Client: What surface does this nanobody cover on the Xre/MbcA/ParS-like antitoxin domain protein from Pseudoalteromonas?

Target sequence: MSNSTFQLDFLYIVTNGKLSKYSSPLEEINYVEKGVNTEVLEAISKLLKWELGLVANIIGVKKSSLLRKSTKLLNKKVSENAIEITKLSEFGLNYFGNIDNWNHWLNTPNLNFEGQPPLRVIDKIRGRELIRGVIHRLKYGYTA

Starting nanobody: EVQLVESGGGLVQAGGSLRLSCVASGIISDNYFMAWYRQPPGNERDWVATIYGDTTFYADSVKGRFTVSRDNAKNTLYLQMNSLEPEDTATYYCWDELRKIWGQGTLVTVSS

Structure prediction before any mutation:
């Protein structure tokens, strides 16, 4: 039995089923409007093998906000960034095969990023667009 | 062809425990995701747990009761299910992300 709707889904994992790769744009917007729970950022940290401080820096939230014991809903911009980093990382996983390879590539100086690691720009919309574009060229550049 | 075969399902009373196994005919690795899903009768397949290296993730409905683990030497993925409830009744499936394959499933029935 095959069912494509039940495959690996980073968004589903980190949001504990509240969003998935099949969620509509409006469902995603509604989730972001309510705010991402700080537990989602902890799940991202665990999933990607990133220190929580790195996750906080990339997402645009103070690490001290994540160290509090109480549950907290993050603002819309931070929440949107968390969702987008999760989606980008699944995209990266699909090309690089596993989290360790994704992380290695992110941290390796790269000519497409003016000799800097791709991780340096991952916190910016334009940087994430560049990352996707570079990976896309890597994926399809050998079929031509 | 690599295949996944689940086993260990059966009839159990509420509050009981079962351990499911998923044996792969090929090598499994710490570097790739594997997961358990379940399909309650008449319903769609739901995510239960995922394992990647030593890292595990659980659906809220099973946290604290279920434990996913792996023995790479035996090419086997496990699901230890404790404090079973009638709503845990489902066919349980193993998923191998690297190969994009499902197992055949093993039925768990929890009676009240």
């Amino acid at each position: 039995m095959s069912n494509s709707t039940f495959q690996l889904d980073f968004l589903y994992i980190v949001t504990n089923g509240k969003l998935s790769k099949y969620s509509s744009p409006l469902e995603e917007i509604n989730y972001v409007e309510k705010g991402v729970n700080t537990e989602v950022l902890e799940a991202i940290s665990k999933l990607l093998k990133w220190e929580l401080g790195l996750v906080a820096n990339i997402i645009g939230v103070k690490k001290s906000s994540l160290l509090r014991k109480s549950t907290k809903l993050l603002n819309k911009k931070v929440s949107e960034n968390a969702i987008e980093i999760t989606k980008l990382s699944e995209f990266g996983l699909n090309y690089f095969g596993n989290i360790d390879n994704w992380n290695h590539w992110l941290n390796t100086p790269n000519l497409n990023f003016e000799g800097q690691p791709p991780l340096r720009v991952i916190d910016k919309i334009r940087g994430r667009e560049l990352i996707r574009g570079v990976i896309h060229r890597l994926k399809y550049g050998y079929t031509a | 062809e690599v295949q996944l075969v689940e086993s260990g399902g059966g009839l159990v009373q509420a509050g009981g425990s079962l351990r499911l196994s998923c044996v792969a005919s090929g090598i499994i690795s710490d570097n790739y995701f594997m997961a358990w899903y379940r399909q309650p009768p008449g319903n769609e397949r739901d995510w239960v747990a995922t394992i990647y290296g030593d890292t595990t993730f659980y659906a809220d409905s099973v946290k604290g009761r279920f434990t996913v683990s792996r023995d790479n030497a035996k090419n086997t993925l496990y699901l230890q299910m404790n404090s079973l409830e009638p709503e845990d009744t489902a066919t349980y499936y193993c998923w191998d992300e690297l190969r994009k394959i499902w197992g055949q499933g093993t039925l768990v029935t929890v009676s009240s």

Consultant: It covers a largely hydrophobic patch of helices and loops, including the target's Phe6, Leu8, Phe10, Ile13, Leu47, Leu93 and Ile99, bordered by Lys46, Lys49 and Asp100. Structures and outcomes here are computed, with each effect resting on a model's assessment of the interface. Numbering is sequential along each chain, not by an antibody scheme.

Client: What does p.Thr55Glu in the binder's CDR2 do?

Consultant: It is predicted to diminish binding sharply. Glutamate lies against the target's Lys46, as threonine does, but forms no salt bridge, and binder Thr56 loses its backbone hydrogen bond to that lysine. A nearby opposite charge apparently guarantees nothing.

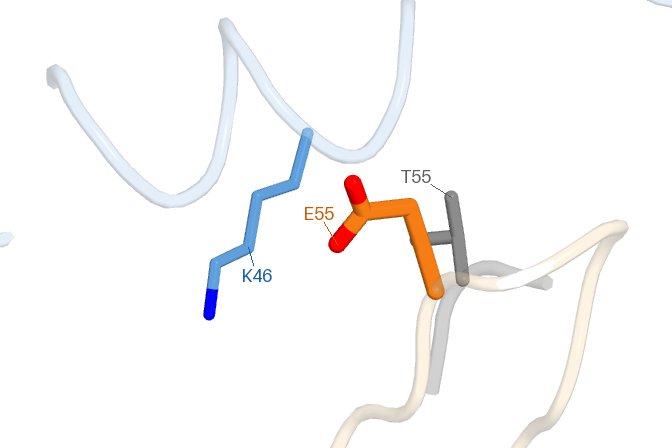
The p.Thr55Glu change beside Lys46, with the old side chain gray, the new one orange and the target blue. The close-ups each come from a single predicted structure, whose polar contacts are dashed; the description keeps to bonds found in a majority of the models.

Client: What about p.Asn31Ile, p.Tyr32Gly and p.Phe33Arg in CDR1, with p.Tyr52Ser in CDR2?

Consultant: This mutant is predicted to diminish binding greatly, and it has no reliable docked position. Binder Phe33 normally nestles among the target's Leu8, Phe10, Leu47, Leu93 and Ile99, an unwelcoming place for a charge, but four simultaneous changes leave the cause open.

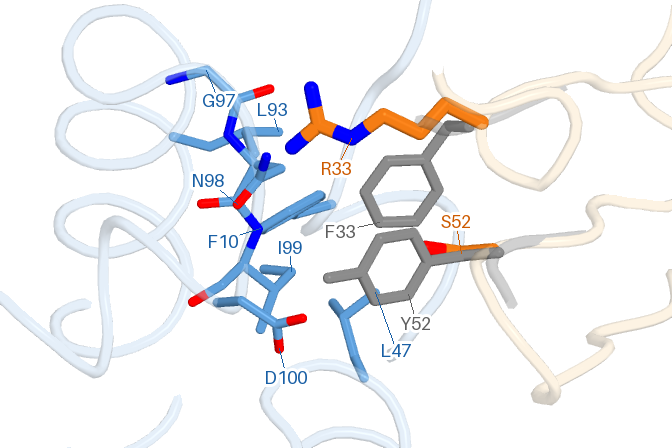
The p.Phe33Arg and p.Tyr52Ser changes overlaid on the earlier pose, near target Phe10, Leu47 and Ile99.

Client: And p.Tyr32Asp, p.Phe33Trp, p.Phe57Met and p.Tyr58Trp?

Consultant: Together they are predicted to diminish binding severely, leaving the placement uncertain. Binder Tyr32 and Tyr58 only graze the target, whereas Phe33 and Phe57 make extensive hydrophobic contact. Reshaping those two may spoil the fit, though neither change is isolated.

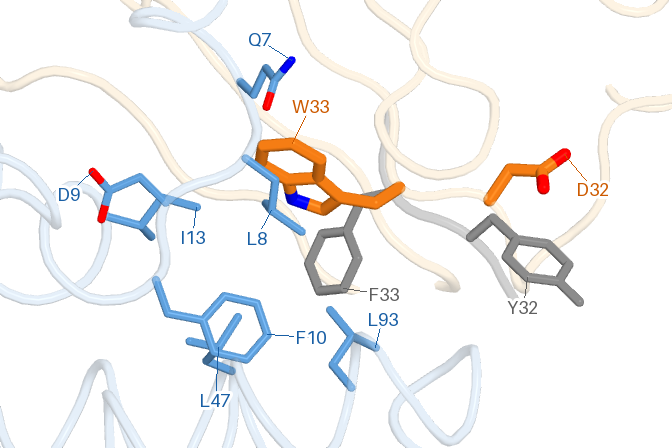
The p.Phe33Trp and p.Tyr32Asp changes overlaid on the earlier pose, near target Leu8, Phe10 and Leu47.

Client: How does p.Tyr52Ser fare alone?

Consultant: It is enough to diminish predicted binding greatly, with no dependable pose. Binder Tyr52 rests on the target's Lys49 and Ile99 and hydrogen-bonds to the backbone of Ile99 and Asp100. Serine retains a hydroxyl but probably lacks the reach.

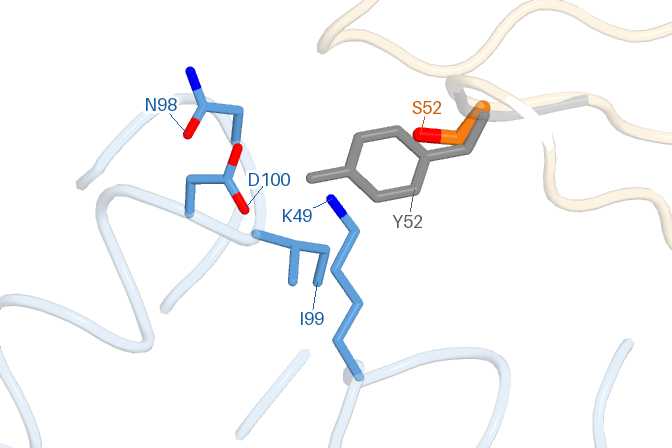
The p.Tyr52Ser change near target Lys49, Ile99 and Asp100.

Client: What happens with p.Tyr32Thr, p.Phe33Trp, p.Thr55Gln and p.Ala59Gln?

Consultant: The set is predicted to diminish binding steeply, and the model cannot settle on a pose. Binder Thr55 normally meets target Lys46, while Ala59 only skims Asn16. Tryptophan again occupies position 33 and may be too bulky, but the other changes could be responsible.

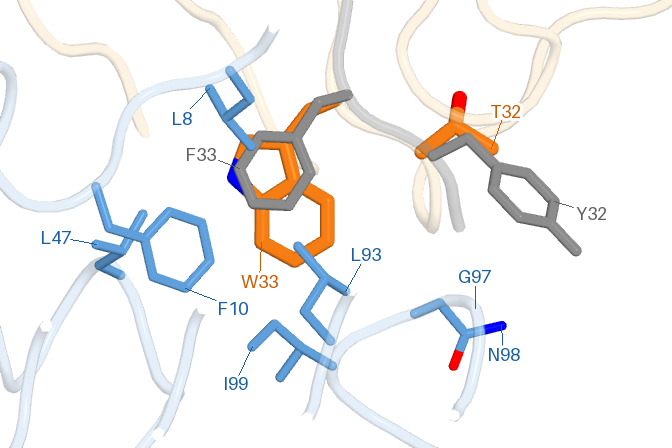
The p.Phe33Trp and p.Tyr32Thr changes near target Leu8, Phe10, Leu47 and Ile99.

Client: And p.Tyr32Asn by itself, in CDR1?

Consultant: That is predicted to boost binding, so it becomes the running best. Tyrosine brushes the target's Gly97 and Asn98, while asparagine makes no lasting contact. Elsewhere, binder Tyr37 gains contact with target Leu8, and binder Glu97 with Gln7. Removing the ring may let the nanobody settle more closely.

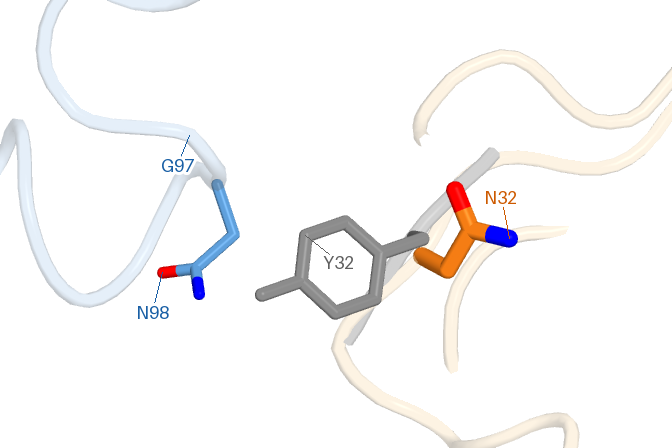
The p.Tyr32Asn change near target Gly97 and Asn98.

Client: Building on that, what about p.Asn31Ile, p.Phe57Ser, p.Leu98Ile and p.Ile101Ser?

Consultant: They are predicted to diminish binding heavily, and no trustworthy pose emerges. Binder Phe57 covers the target's Ile13, Ala43, Lys46 and Leu47, which serine could hardly do. That is a plausible cause, although replacing binder Asn31, which touches target Asn98, or the two peripheral CDR3 residues may contribute.

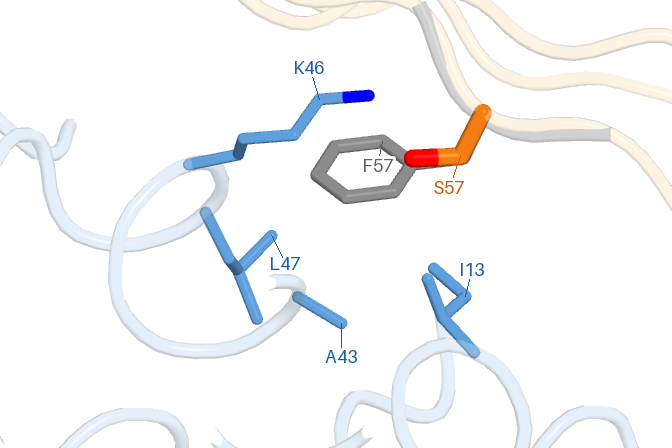
The p.Phe57Ser change overlaid on the earlier pose, near target Ile13, Ala43, Lys46 and Leu47.

Client: What does p.Leu98Asp do in CDR3?

Consultant: It is predicted to diminish binding by a wide margin. Leucine's faint contact with target Gly97 disappears, and binder Thr50 comes away from target Ile13. These small losses do not readily explain so large an effect.

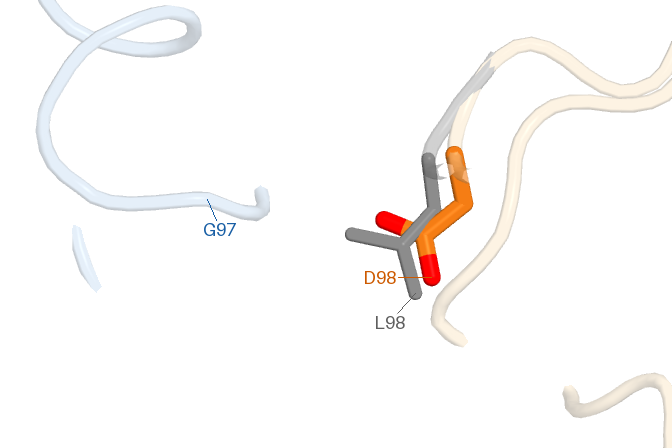
The p.Leu98Asp change near target Gly97.

Client: And p.Tyr52Arg in CDR2?

Consultant: Arginine is predicted to boost binding and joins Asn32 in the running best. It still lies against the target's Lys49 and Ile99, but hydrogen-bonds to the backbone of Lys46 and Leu47 instead of Ile99. Its length and hydrogen-bond donors probably suit those carbonyls. Binder Leu98 also settles onto target Gly97 and binder Lys100 bonds to Asn94, while binder Asp46 loses a hydrogen bond to Tyr12.

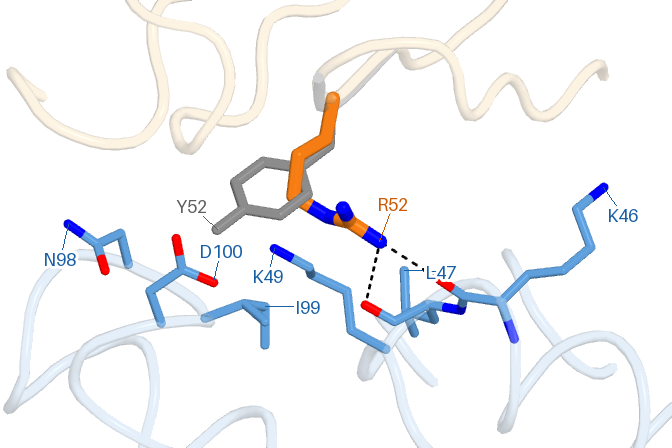
The p.Tyr52Arg change near target Lys46, Leu47, Lys49 and Ile99.

Client: How about p.Phe57Arg in the same loop?

Consultant: That is predicted to diminish binding drastically, with no convincing pose. It replaces the ring lying on the target's Ile13, Lys46 and Leu47. A charged group probably suits this greasy surface poorly, especially beside a lysine.

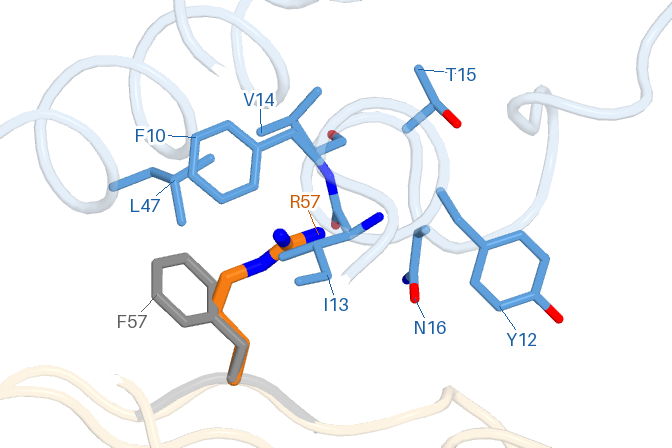
The p.Phe57Arg change overlaid on the earlier pose, near target Tyr12, Ile13 and Leu47.

Client: What comes of p.Phe33Met in CDR1?

Consultant: It is predicted to diminish binding. Methionine keeps the target's Leu8, Phe10 and Leu47 but loses Leu93 and Ile99, so in this setting it seems to fill the pocket less completely.

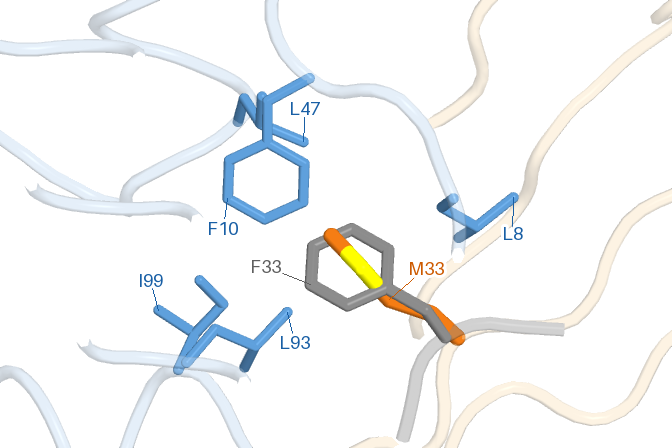
The p.Phe33Met change among target Leu8, Phe10, Leu47, Leu93 and Ile99.

Client: And p.Glu97Asn in CDR3?

Consultant: Predicted binding is essentially unchanged, so the running best stands. Asparagine gives up target Gln7 but keeps both the packing against Leu8 and the hydrogen bond to its backbone, while binder Asp46 regains its bond to Tyr12. The negative charge appears dispensable.

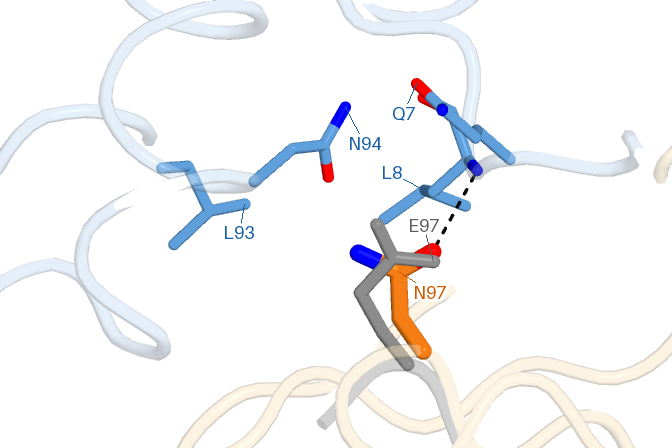
The p.Glu97Asn change near target Gln7 and Leu8.

Client: What does p.Leu98Asp do with Arg52 in place?

Consultant: Here too it is predicted to diminish binding, though less severely. Aspartate only grazes target Gly97, where leucine sits firmly, and binder Thr56 loses its backbone hydrogen bond to Lys46. That suggests a subtle shift across the interface.

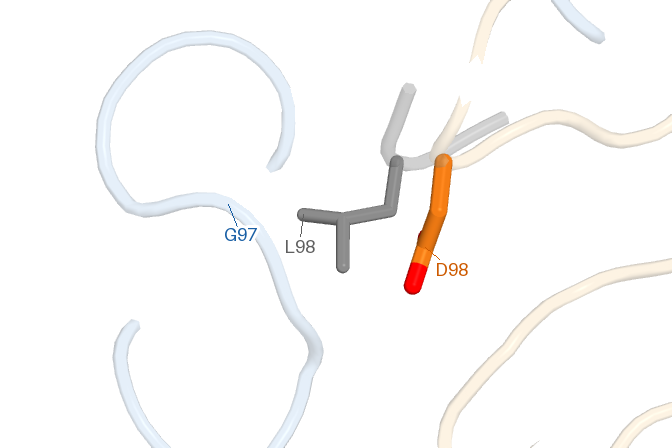
The p.Leu98Asp change beside target Gly97.

Client: What if p.Asp30Glu, p.Phe33Met, p.Glu97Asn and p.Leu98Asp come together?

Consultant: The combination is predicted to boost binding, and all four enter the running best. Binder Met33 now reaches Leu93 and Ile99 along with the rest of the target's pocket, Asn97 holds the backbone of Leu8, and binder Asp98 rests on target Asn98. Binder Asn31 shifts from Asn98 toward Lys49 and Asp100, while binder Thr50 and Arg52 release Ile13 and Ile99 respectively.

Binder Glu30 makes no stable contact and has no mutant of its own. Since the other three are neutral or unfavorable singly, the changes seem to depend on one another, and none earns sole credit.

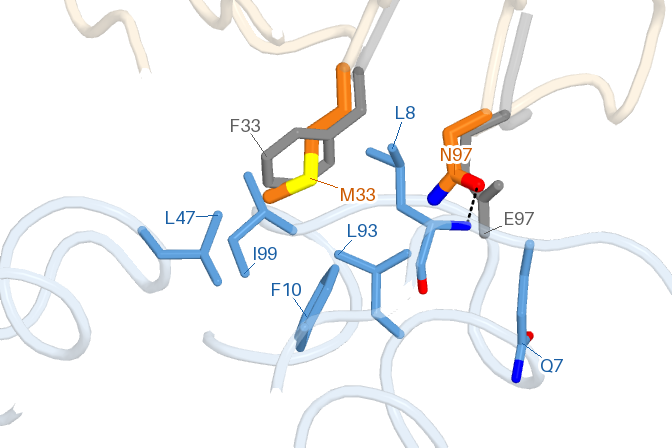
The p.Phe33Met and p.Glu97Asn changes near target Gln7, Leu8, Phe10, Leu93 and Ile99.

Client: From there, what about p.Asn31Asp, p.Thr55Ala, p.Asp98Trp and p.Lys100Arg?

Consultant: This mutant is predicted to diminish binding strongly. Binder Asp31 forms a salt bridge with target Lys49, but sits close to the like-charged Asp100, to which asparagine hydrogen-bonds. Binder Ala55 still meets Lys46, Trp98 only skims Gly97 and Asn98, and Arg100 trades the bond to Asn94 for a backbone bond with Ser4. Repulsion and lost bonds may outweigh the gains, including a salt bridge from binder Asp60 to target Lys18, but the causes cannot be separated.

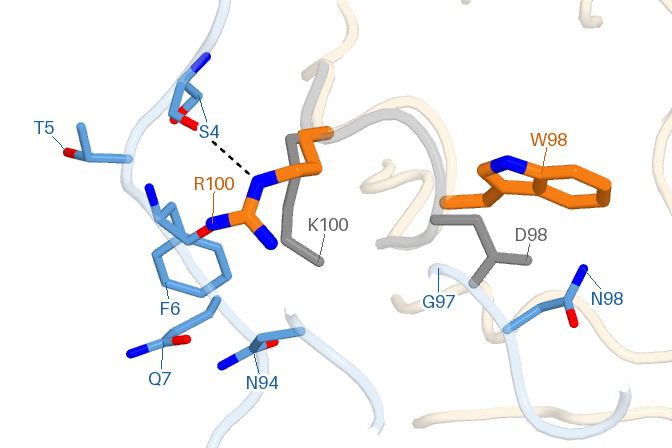
The p.Lys100Arg and p.Asp98Trp changes near target Ser4, Asn94, Gly97 and Asn98.

Client: And restoring the ring with p.Met33Phe?

Consultant: The reversal is predicted to diminish binding. Phenylalanine touches the same pocket residues, but binder Asn31 loses target Lys49. Methionine is therefore favored in this background, perhaps because its flexibility lets the loop sit differently.

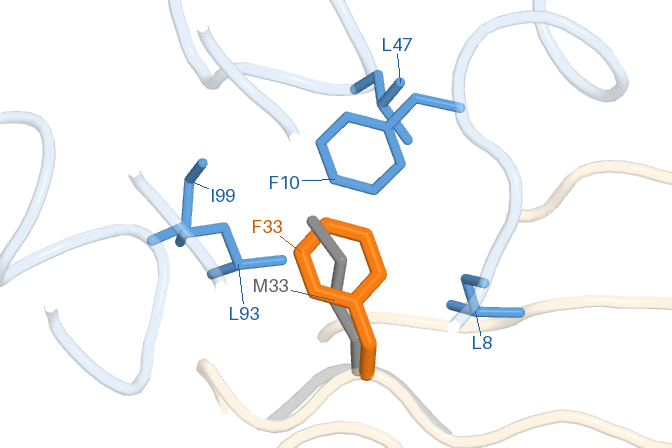
The p.Met33Phe change among target Leu8, Phe10, Leu47, Leu93 and Ile99.

Client: What about reverting its neighbor with p.Asn32Tyr?

Consultant: That is predicted to diminish binding greatly. Neither side chain holds onto the target, yet binder Asn31 loses Lys49 and Asp100, and binder Asp98 loses target Asn98, despite a new salt bridge from binder Asp60 to Lys18. Position 32 probably acts by positioning the surrounding residues.

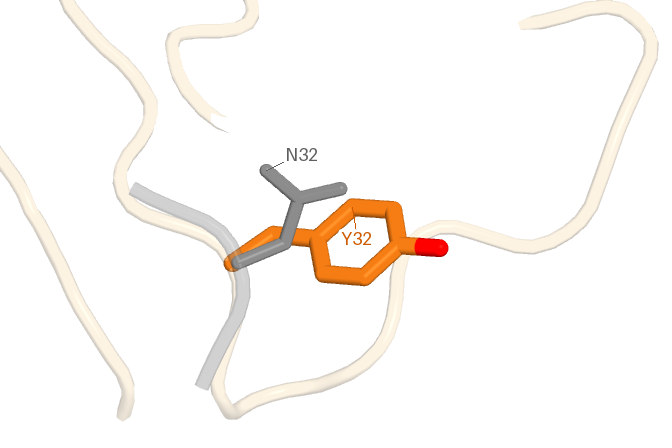
The p.Asn32Tyr change, with no target residue close enough to draw.

Client: Which design comes out best overall?

Consultant: The one carrying p.Asp30Glu, p.Tyr32Asn, p.Phe33Met, p.Tyr52Arg, p.Glu97Asn and p.Leu98Asp. Together these are predicted to boost binding greatly over the start, with a confidently modelled interface.

Final nanobody: EVQLVESGGGLVQAGGSLRLSCVASGIISENNMMAWYRQPPGNERDWVATIRGDTTFYADSVKGRFTVSRDNAKNTLYLQMNSLEPEDTATYYCWDNDRKIWGQGTLVTVSS

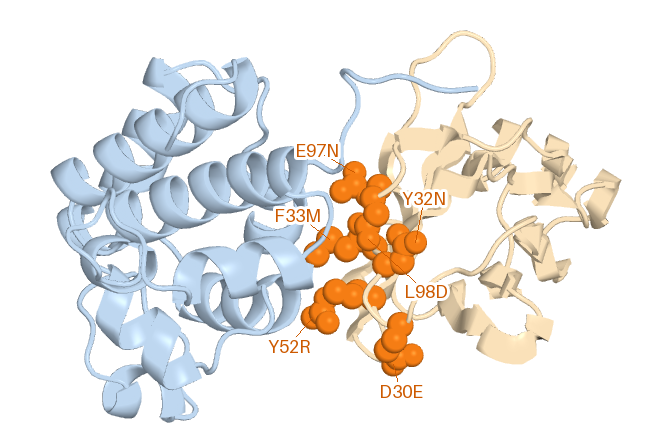
The whole final complex, with the target pale blue, the binder pale orange and the side chains that differ from the start as orange spheres.

Client: So what does this target want from a binder?

Consultant: The predictions favor a hydrophobic center: methionine or phenylalanine at binder position 33, depending on its neighbors, for the pocket around target Phe10, and phenylalanine at 57 over Ile13 and Leu47. The binder's Tyr37, Trp47, Trp95 and Trp102, never varied, cover the target's Phe6, Leu8, Tyr12 and Ile13.

Around that center, they favor hydrogen bonding: binder Arg52 to the backbone of target Lys46, Asn or Glu at 97 to the backbone of Leu8, Asn31 to Asp100, and Lys100 to Asn94. Asparagine is preferred to tyrosine at binder position 32, even without direct contact.

They argue against serine at 52, arginine at 57 and glutamate at 55, and less certainly against tryptophan or arginine at 33 and aspartate at 31. Aspartate at 98 appears in a favored design only with its companion changes, so each substitution needs judging in the design that will carry it.